Designing a helical minibinder against a hemerythrin-like protein

An arginine on one of the target's helices lay at the heart of this site, where both helices of a 63-residue binder met it. The target was a hemerythrin-like domain-containing protein from an unclassified Lentisphaerota bacterium, possibly a single domain of it. Every structure and binding effect described here was predicted by computation, and none was measured.

Target sequence: MILKPLQMTDQLRTGVELIDRQHEEFFARANQLLKKCNRTDALNENEINQTLDFIWIYIIEHFATEEELMNNYEYPAVEVHKRAHASFKKRYMSYREQIQKSGIEQDTMKKLMFFMRDWFFRQIVTHDIKMAEFLKSEIKVNTGLKARLQELMSKFFPSA

Starting binder: MTEEEREKIEKRVANLNVYYSSLGVKLLYLRKHPEKKEEYEKIFEKAWNADVEIMRLQDILDQ

That arginine, Arg122, formed a hydrogen bond with binder Asn17 and a salt bridge with binder Asp51. The binder's first helix covered target Phe121 and Val125, while its second ran past target His127 toward Lys90 and Arg91. Each trial changed one binder residue in the best design so far, called the parent, and was judged against that parent.

Trial 1. The change p.Gln58Thr shortened a second-helix residue that rested against target Arg91. It was predicted to be tolerated, with no gain, and the parent was kept. Threonine gave up Arg91 for a hydrogen bond to target Ser87, apparently an even exchange.

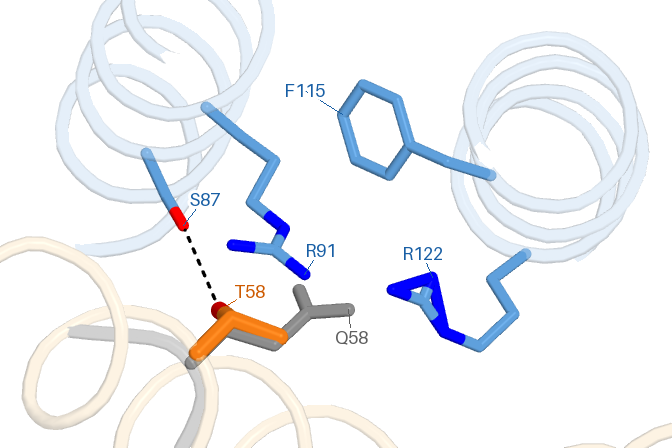
The p.Gln58Thr change near target Ser87 and Arg91, with the old side chain gray, the new one orange and target residues blue. Each close-up shows one of several predicted models, with close polar atoms joined by dashes; the description keeps to bonds found in a majority of the models.

Trial 2. In the first helix, p.Ser21Arg replaced a serine that only grazed target Phe121. This was predicted to stabilize the complex, and the variant became the parent. Arginine lay against the ring, and the surface covered by its long side chain probably outweighed any repulsion from nearby target Arg117.

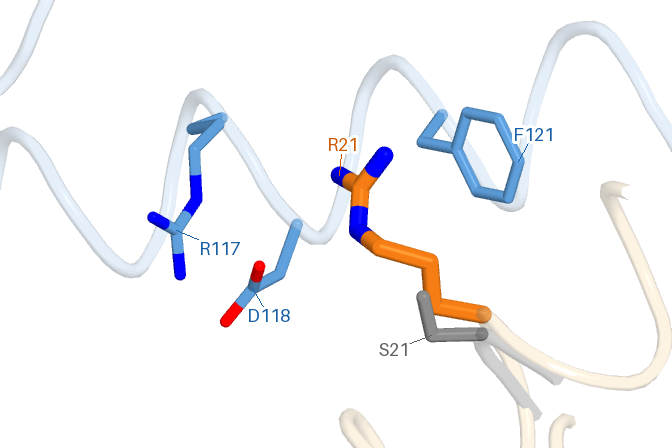
The p.Ser21Arg change with target Arg117, Asp118 and Phe121.

Trial 3. Binder Leu28, nestled among target Gln11, Leu12, Phe121 and Val125, was altered by p.Leu28Glu. The result was computed to be highly unfavorable. Glutamate retained only Gln11, and binder Leu27 and Arg31 lost their respective contacts with target Val125 and Ile129. A charged group was probably ill suited to this largely nonpolar hollow.

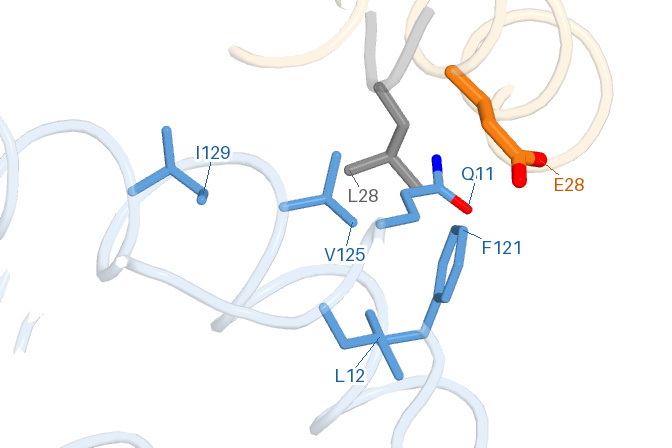
The p.Leu28Glu change with target Gln11, Leu12, Phe121 and Val125.

Trial 4. Near the binder's C terminus, p.Asp62Asn neutralized a residue that touched target Lys90 and formed a salt bridge with Arg91. The change was predicted to be tolerated but was not retained. Asparagine still touched both residues, and a salt bridge appeared between binder Glu10 and target Lys111, perhaps offsetting the one lost.

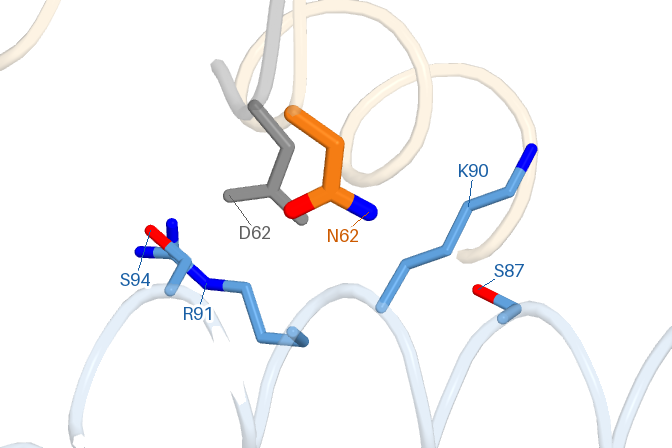
The p.Asp62Asn change with target Lys90, Arg91 and Ser94.

Trial 5. The change p.Tyr20Lys removed a first-helix ring that lay against target Phe121, Arg122 and Val125 and hydrogen-bonded through its hydroxyl to Thr126. It was predicted to be severely damaging. The variant could not be placed reliably on the target, so its contacts were unknown. Lysine presumably could not replace the broad ring and would have brought positive charge close to Arg122.

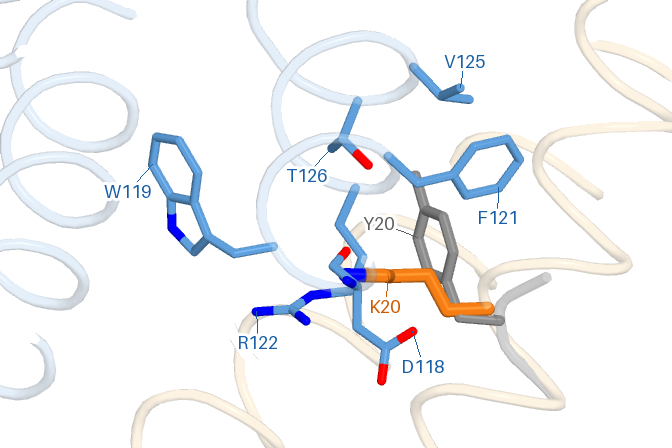
The p.Tyr20Lys variant laid onto the parent's pose, with target Phe121, Arg122, Val125 and Thr126.

Trial 6. Binder Asn17 touched target Asp118 and hydrogen-bonded to Arg122; p.Asn17Asp gave it a charge with little alteration in shape. This was predicted to destabilize the complex. Aspartate formed a salt bridge with Arg122 but also sat close to the negative Asp118. A neutral amide seemed better suited to lying between opposite charges.

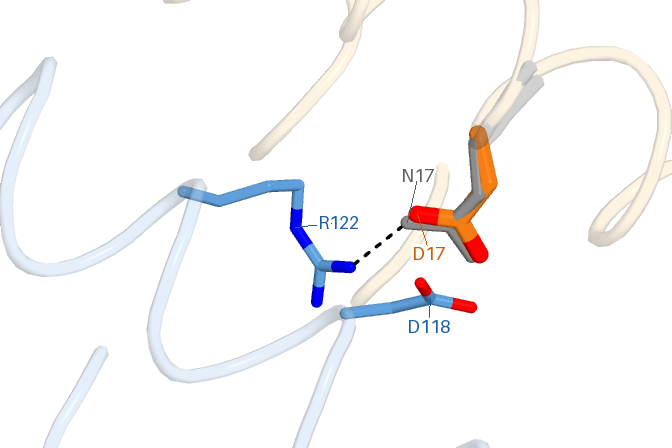
The p.Asn17Asp change with target Asp118 and Arg122.

Trial 7. With p.Leu27Ser, a small polar residue replaced a first-helix leucine that leaned on target Val125. The change was computed to be unfavorable. Serine scarcely reached the valine, and binder Arg31 lost its hydrogen bond to the backbone of target Arg13. Reduced nonpolar cover over Val125 was a likely cause.

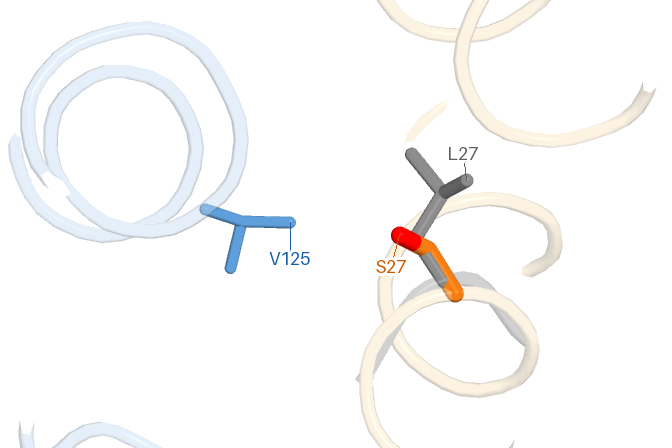
The p.Leu27Ser change with target Val125.

Trial 8. The change p.Gly24Ile added a branched side chain where the first helix passed lightly over target Phe121 and Val125. It was predicted to destabilize the complex greatly. Isoleucine met target Arg122 and Val125, but binder Asn17 lost contact with target Asp118, and binder Tyr20 with Phe121. The added bulk probably pushed the helix out of its seat.

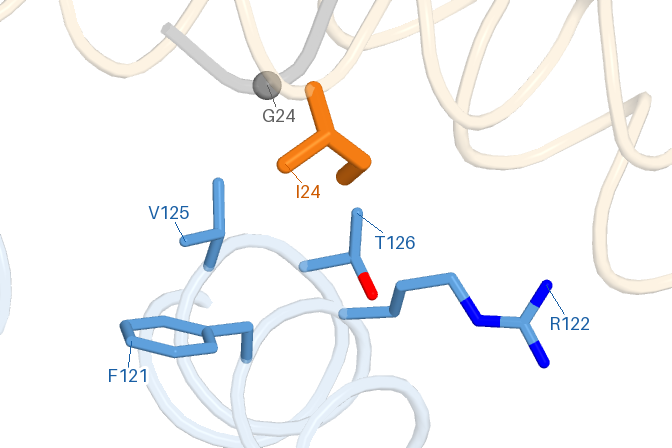
The p.Gly24Ile change with target Phe121, Arg122 and Val125.

Trial 9. The arginine introduced earlier, lying against target Phe121 and near Arg117, was exchanged through p.Arg21Trp. The prediction was neutral, so arginine stayed. Tryptophan contacted both residues and hydrogen-bonded to target Asp118. The similar showing of two such different large residues suggested that reaching Phe121 mattered more than charge.

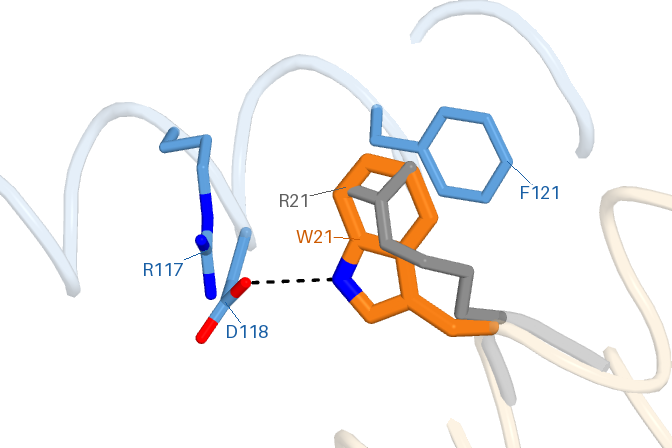
The p.Arg21Trp change with target Arg117, Asp118 and Phe121.

Trial 10. In the second helix, p.Ile54Tyr enlarged a residue that abutted target Arg122. This was predicted to be very damaging. Tyrosine kept that contact and added a hydrogen bond to target Arg91, yet binder Asn17, Tyr20 and Leu27 parted from target Asp118, Phe121 and Val125, respectively. The ring appeared to fit only by displacing the first helix.

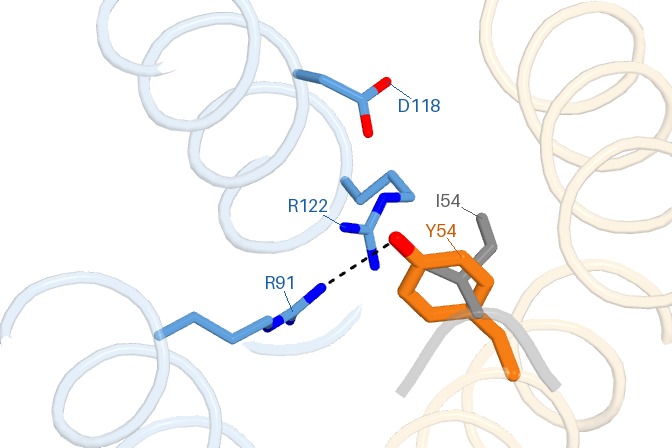
The p.Ile54Tyr change with target Arg91, Asp118 and Arg122.

Trial 11. The change p.Leu27His put a polar ring in place of the leucine on target Val125. It was computed to be strongly unfavorable. Histidine still touched the valine, so the contacts did not explain the result. A cost of burying its ring nitrogens without partners was one possibility.

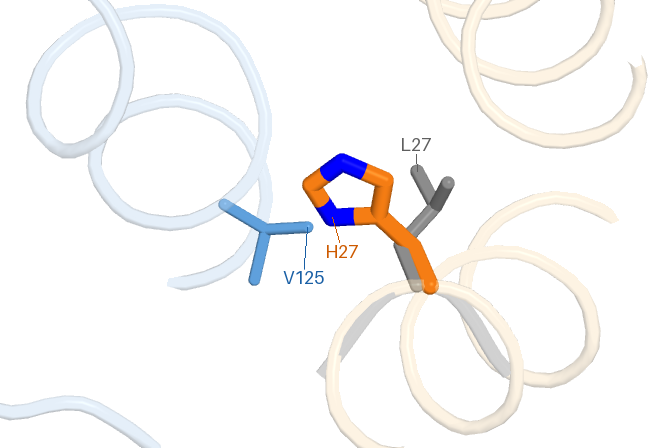
The p.Leu27His change with target Val125.

Trial 12. Toward the end of the second helix, p.Leu61Phe replaced a leucine that just brushed target Arg91. It was predicted to be tolerated, leaving the parent in place. Phenylalanine made fuller contact with Arg91, and binder Arg31 gained a salt bridge to target Glu133, but neither brought an evident benefit.

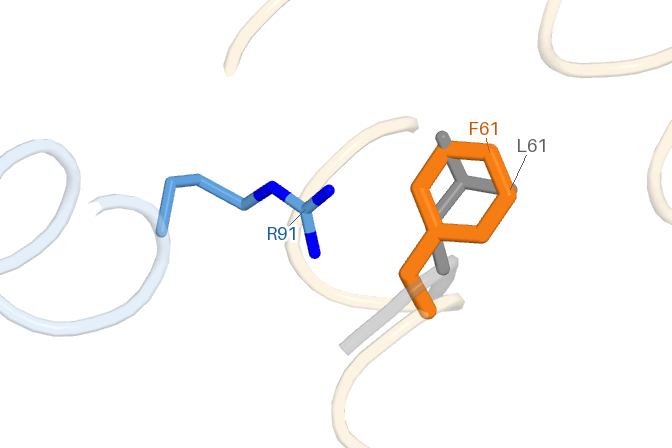
The p.Leu61Phe change with target Arg91.

Trial 13. The change p.Tyr40Leu removed a second-helix ring that had only marginal contact with target Lys130. It was predicted to be damaging. Leucine made no lasting contact with the target. So small a loss hardly accounted for the outcome, and tyrosine may also have supported the binder's own fold.

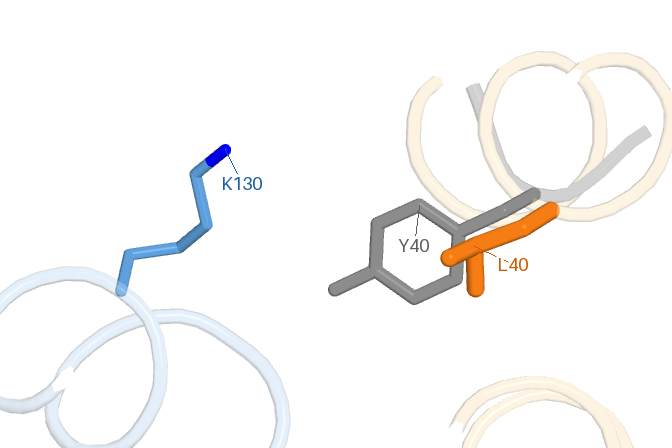
The p.Tyr40Leu change with target Lys130.

Trial 14. A positive charge entered the hollow of target Gln11, Leu12, Phe121 and Val125 through p.Leu28Arg. A large destabilization of the complex was predicted. Like glutamate, arginine kept only Gln11, and binder Leu27 again left Val125. Since both charges fared poorly, the loss of leucine's nonpolar fit was the likeliest explanation.

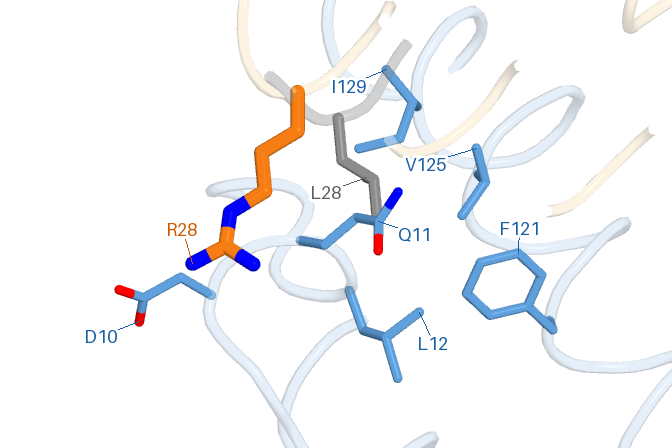
The p.Leu28Arg change with target Gln11, Leu12, Phe121 and Val125.

Trial 15. The change p.Gly24Ala added just a methyl group to the glycine that skimmed target Phe121 and Val125. It was computed to be highly unfavorable. Alanine pressed against Phe121, while the hydrogen bonds from binder Asn17 to target Arg122 and from binder Tyr20 to target Thr126 disappeared. Alanine normally favors helices more than glycine does, so this result, like that for isoleucine, pointed to a lack of room.

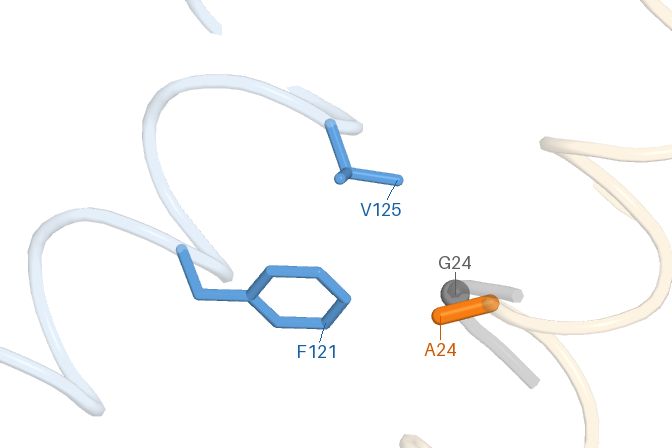
The p.Gly24Ala change with target Phe121 and Val125.

Trial 16. At the next position, p.Val25Met lengthened a side chain in faint contact with target Phe121. The change was predicted to be tolerated, without advantage, and was set aside. Methionine settled against the ring, suggesting that there was room here but little to gain by filling it.

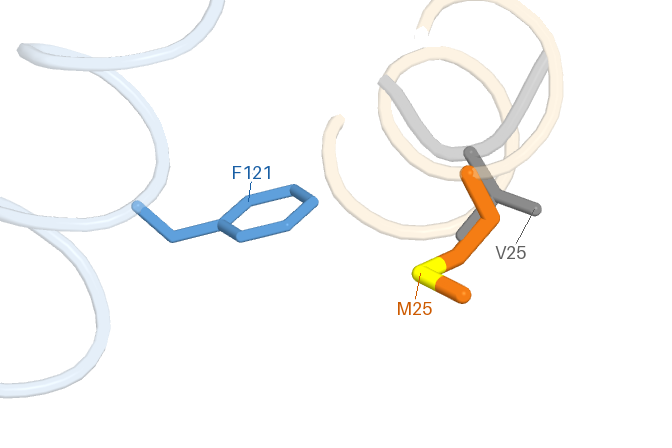
The p.Val25Met change with target Phe121.

Trial 17. Binder Gln58, which touched target Arg91 and Phe115 in this parent, was replaced through p.Gln58Asp. This was predicted to be advantageous, and the variant became the parent. Aspartate gave up Phe115 but formed a salt bridge with Arg91. Binder Leu61 also closed against Arg91, and binder Glu10 paired with target Lys111. Because the similarly short threonine had brought no gain, the negative charge was probably responsible.

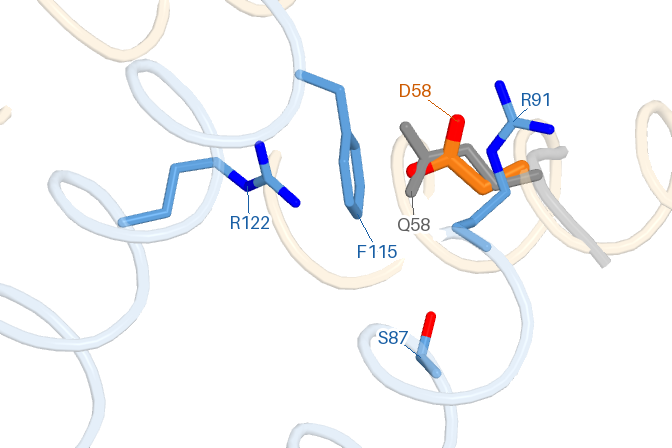
The p.Gln58Asp change with target Ser87, Arg91 and Phe115.

Trial 18. The change p.Leu27Tyr placed a large aromatic residue where leucine met target Val125. It was predicted to be tolerated, though no better, and leucine remained. Tyrosine preserved the contact, while binder Leu28 lost touch with target Leu12. Its six-carbon ring may have supplied nonpolar cover that serine and histidine could not, although those were tried in an earlier parent.

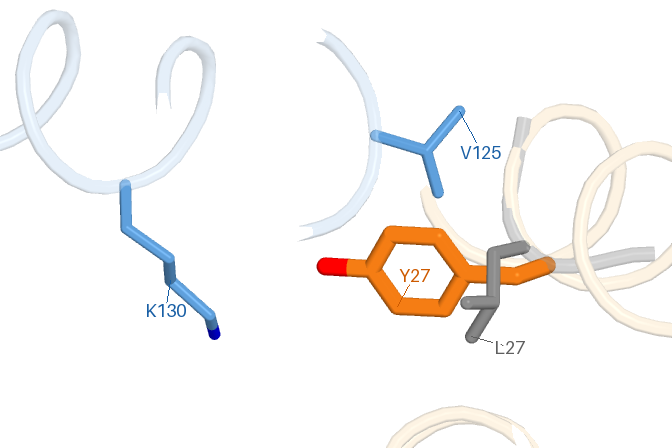
The p.Leu27Tyr change with target Val125 and Lys130.

Trial 19. Early in the first helix, p.Glu10Asp shortened the residue that formed a salt bridge with target Lys111. Its computed effect was neutral, and the parent stood. Aspartate hardly reached the lysine, but a salt bridge arose between binder Asp59 and target Lys90. These outer charge pairs seemed to be readily exchanged.

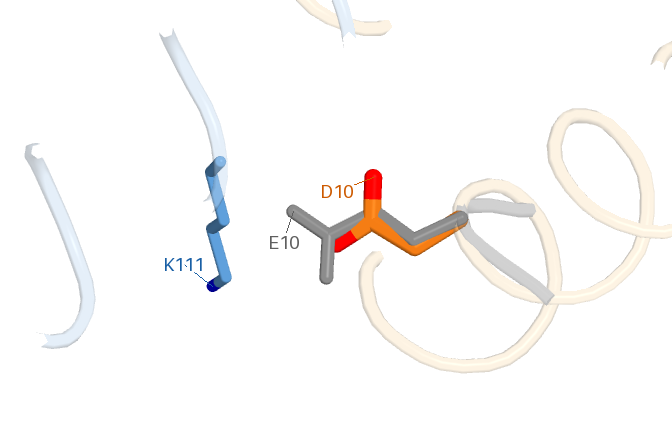
The p.Glu10Asp change with target Lys111.

The best design overall carried p.Ser21Arg/p.Gln58Asp and was predicted to be far more favorable than the starting binder. In its confidently modelled interface, binder Arg21 also formed a salt bridge with target Asp118.

Final binder: MTEEEREKIEKRVANLNVYYRSLGVKLLYLRKHPEKKEEYEKIFEKAWNADVEIMRLDDILDQ

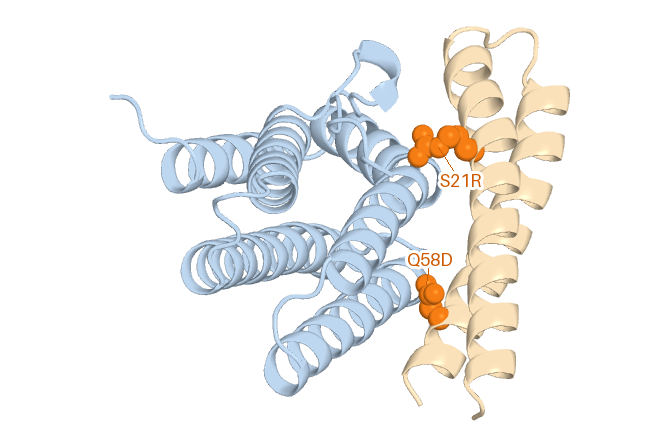
The final complex, with the target pale blue, the binder pale orange and the side chains that differ from the start as orange spheres.

For this target, the predictions favored a close, nonpolar fit over Phe121 and Val125. On the binder, that meant tyrosine at 20, glycine at 24, leucine at 28 and either leucine or tyrosine at 27, with a large residue such as arginine or tryptophan at 21. Beside target Arg122 they favored neutral asparagine at binder position 17 and compact isoleucine at 54. Target Arg91 was best met by aspartate at 58, and tyrosine was preferred to leucine at 40. Binder Arg31, Phe44, Trp48, Asp51 and Met55 also contacted the target, but their importance went untested, while positions 10, 25, 61 and 62 accepted the changes tried.

The features predicted to be worth avoiding were charge at binder positions 20 and 28, an acid at 17, serine or histidine at 27, and added bulk at 24 or 54. A new salt bridge or hydrogen bond offered no computed benefit when it came with a like-charged neighbor at 17 or disturbed the first helix's fit against the target.